# Designing an antibody against bacterial ribosomal protein bL17

The binder covers a patch of bL17, a protein of the large ribosomal subunit, where two helices lie beside strands and loops. Lysines, arginines and glutamates crowd this surface, with a few hydrophobic side chains among them.

Target sequence: MNHNKSYRKLGRRADHRKAMLKNMTISLIKAERIETTVTRAKELRKFAERMITFGKKNTLASRRNAFAFLRDEEVVAKIFNEIAPKYAERNGGYTRIIKTSVRKGDSAEMAIIELV

Starting antibody Fv: VH: EVQLQQSGPELVKPGASVKMSCKASGYGFTVYLMHWVKQKPGQGLEWIGYILPWIDMTKYNEKFKGKATLTSDKSSSTAYMELSSLASEDSAVYYCARSKSNSLLGYWGQGTLVTVSA VL: NIMMTQSPSSLAVSAGEKVTMSCKSSQSLLYSGRPHIDLAWYQQKPGQSPKLLIYWVSKRHSGVPDRFTGSGSGTDFTLTISSVQAEDLAVYYCHQNLLGNTFGGGTKLEIK

Folding the sequences together gives this model.
Amino acid sequence: MNHNKSYRKLGRRADHRKAMLKNMTISLIKAERIETTVTRAKELRKFAERMITFGKKNTLASRRNAFAFLRDEEVVAKIFNEIAPKYAERNGGYTRIIKTSVRKGDSAEMAIIELV
Amino acid sequence: EVQLQQSGPELVKPGASVKMSCKASGYGFTVYLMHWVKQKPGQGLEWIGYILPWIDMTKYNEKFKGKATLTSDKSSSTAYMELSSLASEDSAVYYCARSKSNSLLGYWGQGTLVTVSA
Amino acid sequence: NIMMTQSPSSLAVSAGEKVTMSCKSSQSLLYSGRPHIDLAWYQQKPGQSPKLLIYWVSKRHSGVPDRFTGSGSGTDFTLTISSVQAEDLAVYYCHQNLLGNTFGGGTKLEIK
């Protein structure tokens, strides 16, 4: 993660995308099932499964890594104490993307992403 | 200890609206879904929808779209449901319930009785 | 939309008897890649709110006595009470949350 305040101006578009992905990851962890576009669901899957992998490792370092991205102690606790234990005997494949419809206004393919 | 305290009973006339509350304590209010469930007298349970208070994201049973509106207030840890255009079939007990993992309804409020009477 | 059908709608038994009640879904609750089947049972005693009894078909919620067992797969699910007690007087609801949220119509258990 970048930690220099001067990077804000030069990476503004990247900051918006990172914030969106963080918020969507938080939403997925909290709700365990959300609707979004197929494109966003595929990107979100990478981050969500990484967070769950941190929870499975369950070390101080992995917890710090999850917090560094999520910045939400309650969500991190949910991952480590509730979600990750469900996958103790499973490596990967913690999410599923189900295509649902095409959004009328911009023809975006919509999907449900969920924790399995 | 997780607690969900619902507002008291409502006696209302047809065509009116009612707004009921569910005050949560003992957990991180924004971390879990709050579901709402209808039960007509002597009948079964019917899922209305949920809200995620963190961003007020909602999902409704199609049957209740236009009838129920779910909102929340993070500062008071309170979820709300408003029922509009009340009719006799809306007379029921309405429960709030907090999710446990996988949308299991692990914690329930005591229910709010709504009676629609001419 | 997944319909949940429970049977019987009511039954009465003597304390100590074994009770079995059925829940059927209109489509399979098996879903490739899921570690658990999203089928739960709720108990509602007279004048009380529903309480989660069993989830993932057979996992008892905290504090639920061993006499309650759940089983089944696919479309057919069963709740069994091995030795009914007076306090088990309730309506029992099955529930699925694979696609939306749907409760069965309930099975009312009465104690003679």

H: marks heavy-chain residues, L: marks light-chain residues, and unprefixed residues belong to the target. Numbering runs sequentially along each chain rather than following an antibody scheme. Each design is compared with its parent, the best design so far. All structures and effects on binding are computed, and none has been tested by experiment.

## Design 1: H:T30N

What happens when asparagine replaces this CDR-H1 threonine?

Result: Binding is predicted to be far weaker. H:T30 hydrogen-bonds to K30 through backbone and side chain, whereas the variant has no reliable pose. Asparagine can also form hydrogen bonds, so these contacts do not explain so large a drop.

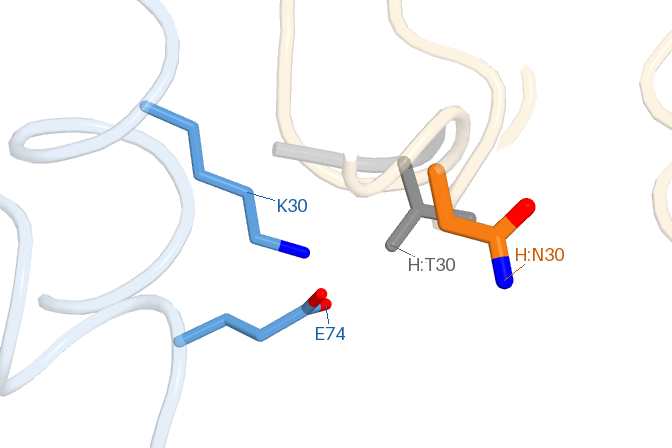
H:T30N overlaid on the parent's pose near K30 and E74, with the old side chain gray, the new one orange and target residues blue. Here and below, any dashes link polar atoms that lie close in one sampled model; the description keeps to bonds found in a majority of the models.

## Design 2: H:S101P, L:Y31S, L:G100Q

How do these changes in CDR-H3, CDR-L1 and CDR-L3 fare?

Result: They bring a large predicted loss. In the parent, H:S101 hydrogen-bonds to E32, L:Y31 rests against R96 and I98, and L:G100 grazes R33. Proline cannot donate a hydrogen bond, but the variant's pose is uncertain and no mutation can be singled out.

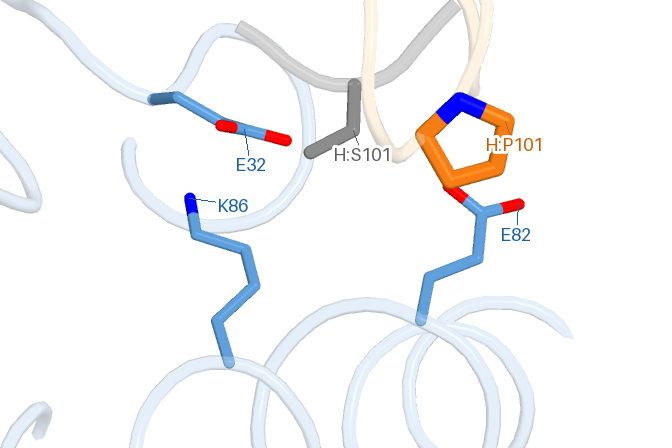
H:S101P overlaid on the parent's pose near E32, E82 and K86.

## Design 3: H:V31T, H:W54Y, H:S103R

What follows from a more polar residue in each heavy-chain CDR?

Result: The combination is predicted to improve binding and becomes the parent. Valine at H:31 leaned on E74 and K78; threonine lies against K30 and hydrogen-bonds to E74. H:Y54 keeps tryptophan's contacts with I26 and K30 but gives up N23 and S27. Where serine made no steady contact, H:R103 reaches E32 and R33 and forms a salt bridge with E114. The new polar pairings may outweigh the lost packing and the like charge of R33.

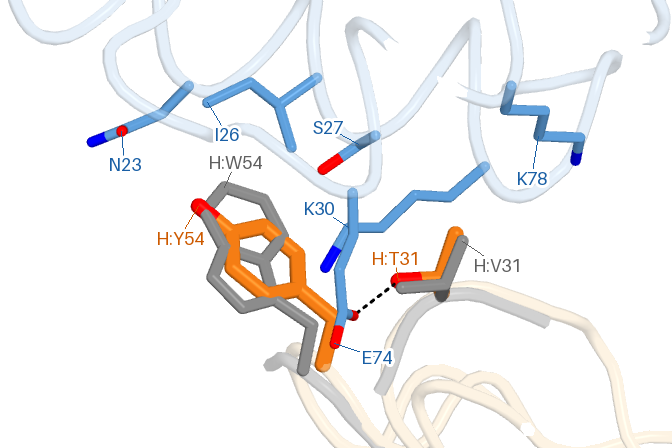
H:W54Y and H:V31T with N23, I26, S27, K30, E74 and K78.

## Design 4: H:Y54W, H:R103G, L:Y31F

What if two aromatics change and the arginine becomes glycine?

Result: This design is predicted to bind far worse. Its placement is unresolved. Glycine cannot make the H:R103 salt bridge, a plausible cause, though the rings facing I26 and K30 (H:54) and R96 and I98 (L:31) also change.

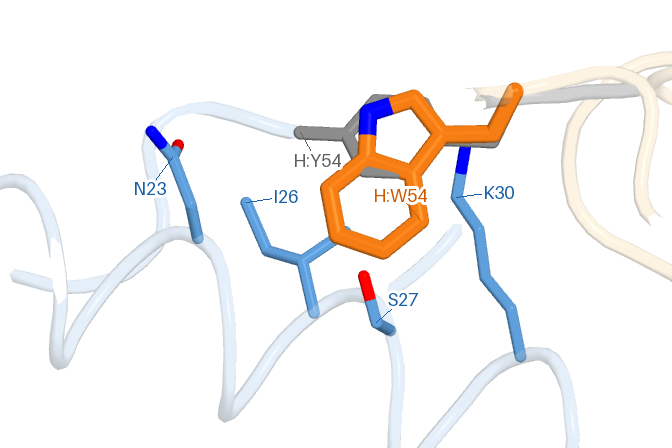
H:Y54W overlaid on the parent's pose near N23, I26, S27 and K30.

## Design 5: L:Y31V

What does swapping this CDR-L1 ring for valine do?

Result: Predicted binding is about unchanged, and the parent stays. Tyrosine packs against R96 and I98, while valine only brushes R96, so the ring appears to contribute little.

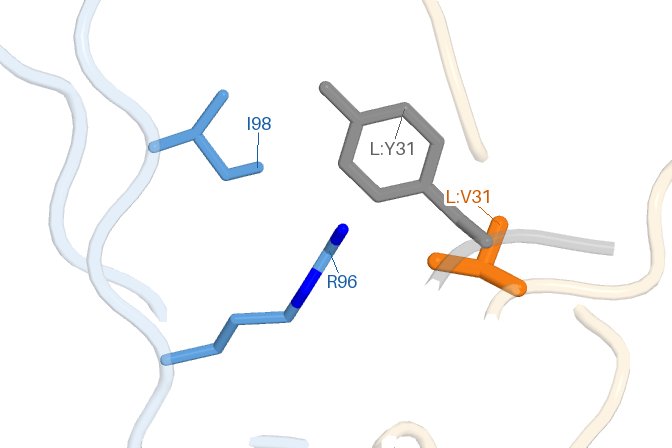
L:Y31V with R96 and I98.

## Design 6: H:Y54W, H:R103S, L:S32K

How do two reversions combine with a CDR-L1 lysine?

Result: They are expected to reduce affinity sharply. Tryptophan regains N23 and S27, but H:S103 loses the arginine's contacts, including E114. L:K32 loses serine's backbone hydrogen bond to R96, whose charge may repel it. The broader aromatic contact apparently cannot compensate.

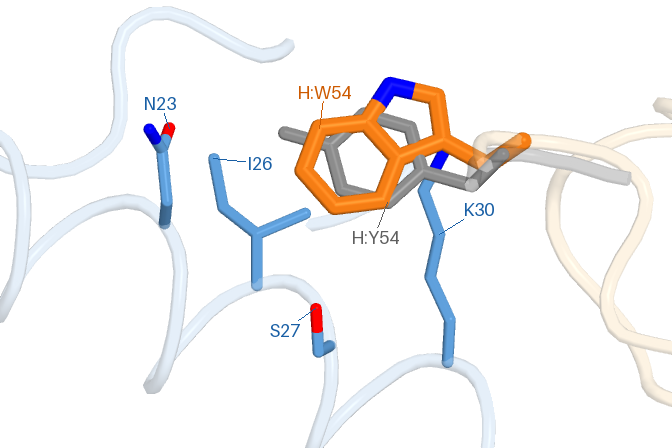
H:Y54W with N23, I26, S27 and K30.

## Design 7: H:N102L

What happens when this CDR-H3 position turns hydrophobic?

Result: The variant is predicted to bind more tightly and is carried forward. Leucine gives up asparagine's hydrogen bond to K86 but still packs against it and keeps the backbone bond to E32. Nearby, the H:S101 backbone gains a hydrogen bond to E82, and H:R103 gains bonds to the backbones of E32 and L115. Leucine probably suits the hydrocarbon stem of K86 and helps seat the loop.

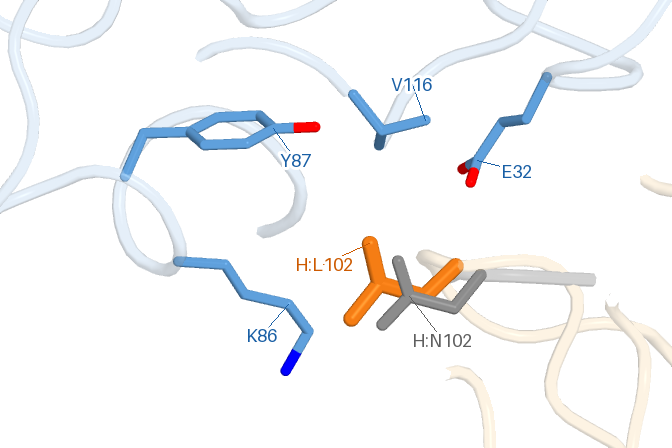
H:N102L with E32, K86, Y87 and V116.

## Design 8: H:R103S, L:Y31S, L:R34G

What is the effect of shrinking three large side chains?

Result: Binding is predicted to be much weaker. H:S103 merely skims A31 and E32, without arginine's bonds to E32 and L115. L:G34 loses the salt bridge to E114 and the packing against R96 and V116. L:S31 adds a hydrogen bond to R96, seemingly too little to replace both arginines.

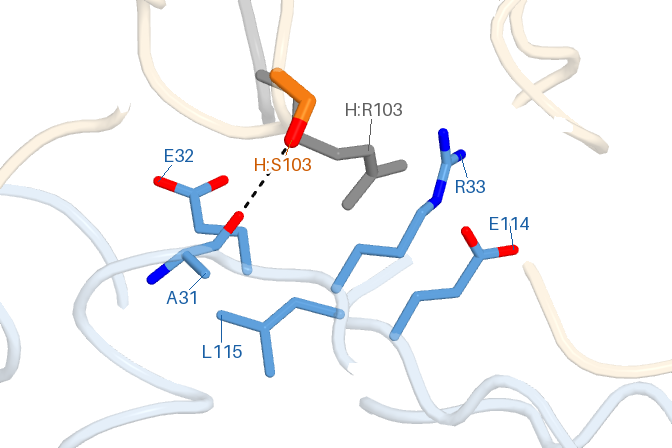
H:R103S with A31, E32, R33, E114 and L115.

## Design 9: H:L33V, H:R103P, L:G33S

How does a CDR-H3 proline fare alongside two modest swaps?

Result: The set is predicted to impair binding severely. H:V33 touches A31 as leucine did, and L:S33 gains a backbone hydrogen bond to R90. H:P103, however, makes no steady contact, so losing the arginine's hydrogen bonds is the likeliest cause.

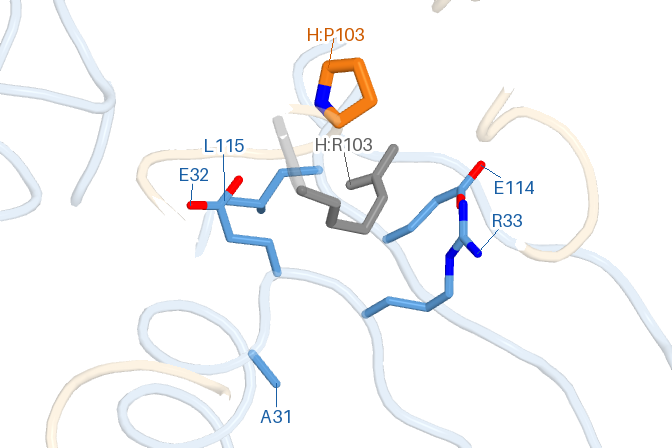
H:R103P with A31, E32, R33, E114 and L115.

## Design 10: H:K100Y, H:S101G, L:S32E

What comes of a tyrosine-glycine pair in CDR-H3 and a glutamate in CDR-L1?

Result: These mutations are expected to enhance affinity, giving a new parent. Lysine hardly reached E32 and E82; H:Y100 packs against E82 and K86 and makes a backbone hydrogen bond to K86. Glycine surrenders serine's packing and backbone bond to E82, perhaps making room for this arrangement. L:E32, like serine before it, only grazes R96.

CDR-H1 also shifts its contacts. The H:G28 backbone bonds to E74, H:T31 trades its E74 hydrogen bond for packing against E74 and V75, and H:T30 loses its bonds to K30.

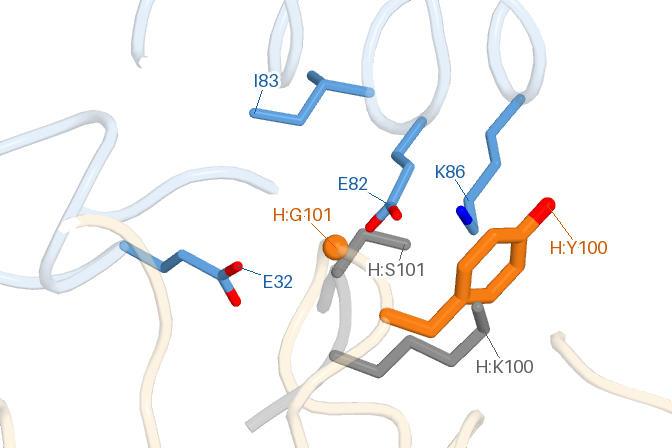
H:S101G and H:K100Y with E32, E82, I83 and K86.

## Design 11: H:S99T

What does an extra methyl group do here in CDR-H3?

Result: No clear change in binding is predicted, so the parent is kept. Both residues sit at the fringe of E32 and E82, although H:L102 gains contact with I83.

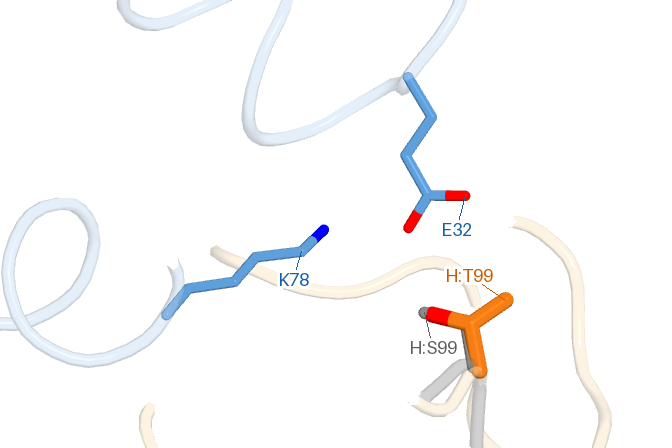
H:S99T with E32 and K78.

## Design 12: H:G101S

What happens when serine returns on its own?

Result: It is predicted to bind worse. Serine packs against E82, I83 and K86, which glycine barely reached, and restores the backbone bond to E82. H:T30 bonds to K30 again, but H:G28 loses E74 and H:L52 loses A31. Glycine thus helps in this parent, perhaps by letting the loops settle differently; added local contacts need not mean a predicted gain.

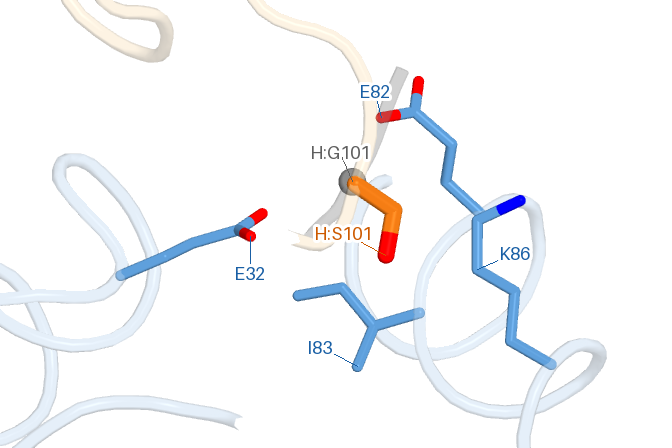
H:G101S with E32, E82, I83 and K86.

## Design 13: H:T30Q, H:T31P, L:E32D

How does replacing both CDR-H1 threonines and shortening the glutamate turn out?

Result: The predicted loss is large. No dependable pose emerges. H:T30 and L:E32 are peripheral in the parent, but H:T31 nestles among K30, E74, V75 and K78, with a backbone bond to K78. Proline may distort that fit.

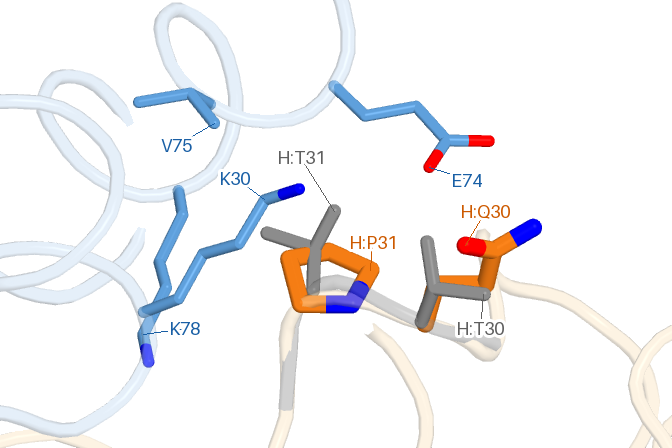
H:T31P and H:T30Q with K30, E74, V75 and K78.

## Design 14: H:Y32E, L:W56F, L:L98K

What follows from two new charges and a smaller CDR-L2 ring?

Result: Affinity is expected to fall steeply. The variant cannot be placed with confidence. In the parent, H:Y32 lies against K78 and E82, L:W56 covers K86 and Y87, and L:L98 grazes R96. Lost packing could matter, as could glutamate near E82 or lysine near R96.

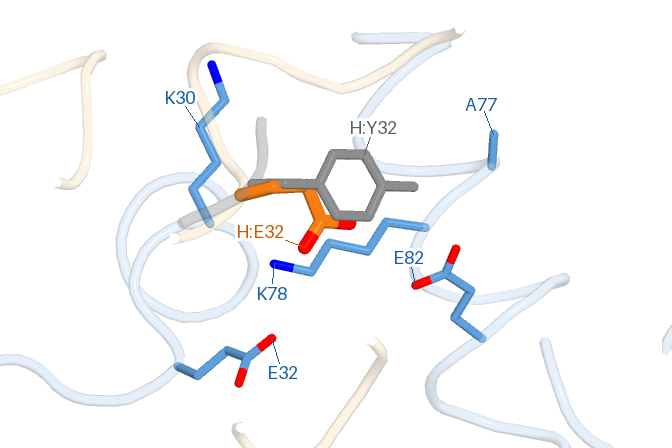
H:Y32E overlaid on the parent's pose near K30, E32, A77, K78 and E82.

## Design 15: H:G28N, H:T31E, H:Y32W

What if three CDR-H1 residues grow larger?

Result: The design is predicted to bind far more weakly. Its pose is uncertain. All three replaced residues contact the helix carrying E74, K78 and E82, so added bulk may crowd it, and H:E31 may repel E74.

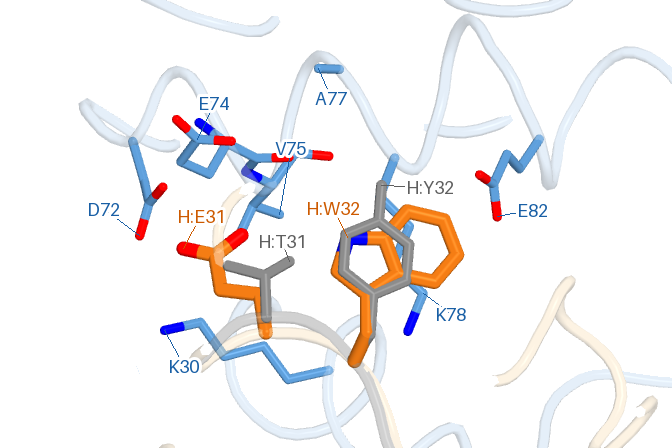
H:T31E and H:Y32W overlaid on the parent's pose near K30, D72, E74, V75, A77, K78 and E82.

## Design 16: H:Y32K, H:G101Y, L:G33W

How do a lysine and two glycine-to-aromatic swaps fare?

Result: Predicted binding is much worse. Again the model finds no convincing pose. Lysine removes the H:Y32 ring from K78 and E82, and large rings may not fit where H:G101 skirts I83 and K86 or L:G33 skirts R96 and V116.

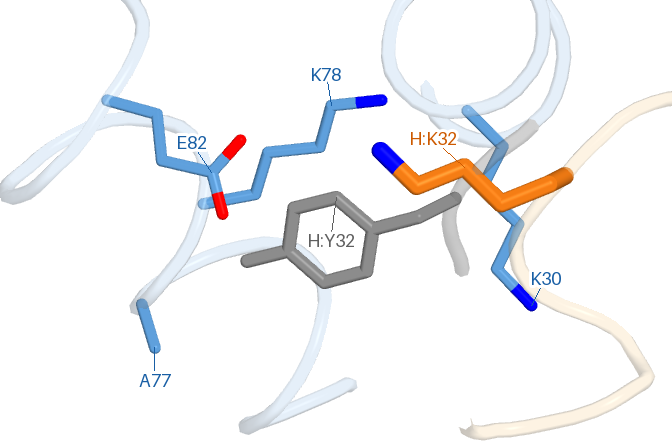
H:Y32K with K30, A77, K78 and E82.

## The overall best

Design 10 is the best and is predicted to bind far better than the start. It carries H:V31T, H:W54Y, H:K100Y, H:S101G, H:N102L, H:S103R and L:S32E.

Final sequence: VH: EVQLQQSGPELVKPGASVKMSCKASGYGFTTYLMHWVKQKPGQGLEWIGYILPYIDMTKYNEKFKGKATLTSDKSSSTAYMELSSLASEDSAVYYCARSYGLRLLGYWGQGTLVTVSA VL: NIMMTQSPSSLAVSAGEKVTMSCKSSQSLLYEGRPHIDLAWYQQKPGQSPKLLIYWVSKRHSGVPDRFTGSGSGTDFTLTISSVQAEDLAVYYCHQNLLGNTFGGGTKLEIK

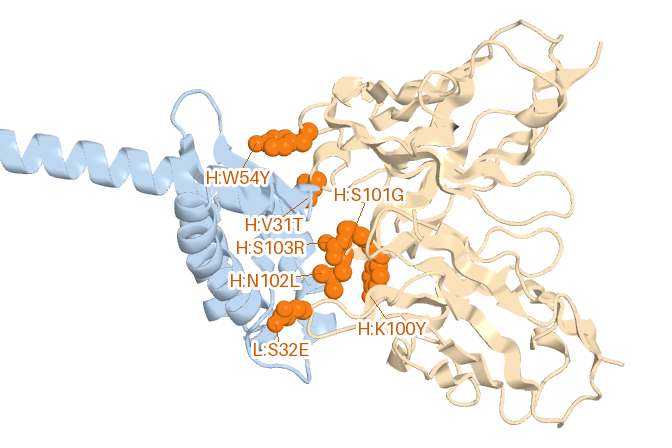
The final complex, with the target pale blue, the binder pale orange and side chains that differ from the start as orange spheres.

## What this target wants from a binder

The predictions favor hydrophobic and aromatic side chains laid against the target's long charged residues. H:Y100, H:L102, H:L104, L:Y55 and L:W56 surround K86, while H:Y32 covers K78 and E82. Compact H:T31 fits between K30 and the helix bearing E74, and H:L52 and H:Y54 also rest on K30.

Polar anchors complete the modelled interface: H:R103 bonds to the E32 and L115 backbones, and salt bridges join H:R98 to E82, L:R34 to E114 and L:K59 to E89.

Single mutations support leucine at H:102 and glycine at H:101, and show tolerance for valine at L:31 and threonine at H:99. The predictions argue against asparagine at H:30 and against replacing H:R103 or H:Y32 or putting proline or glutamate at H:31, although all but the first of these warnings rest on combined mutations.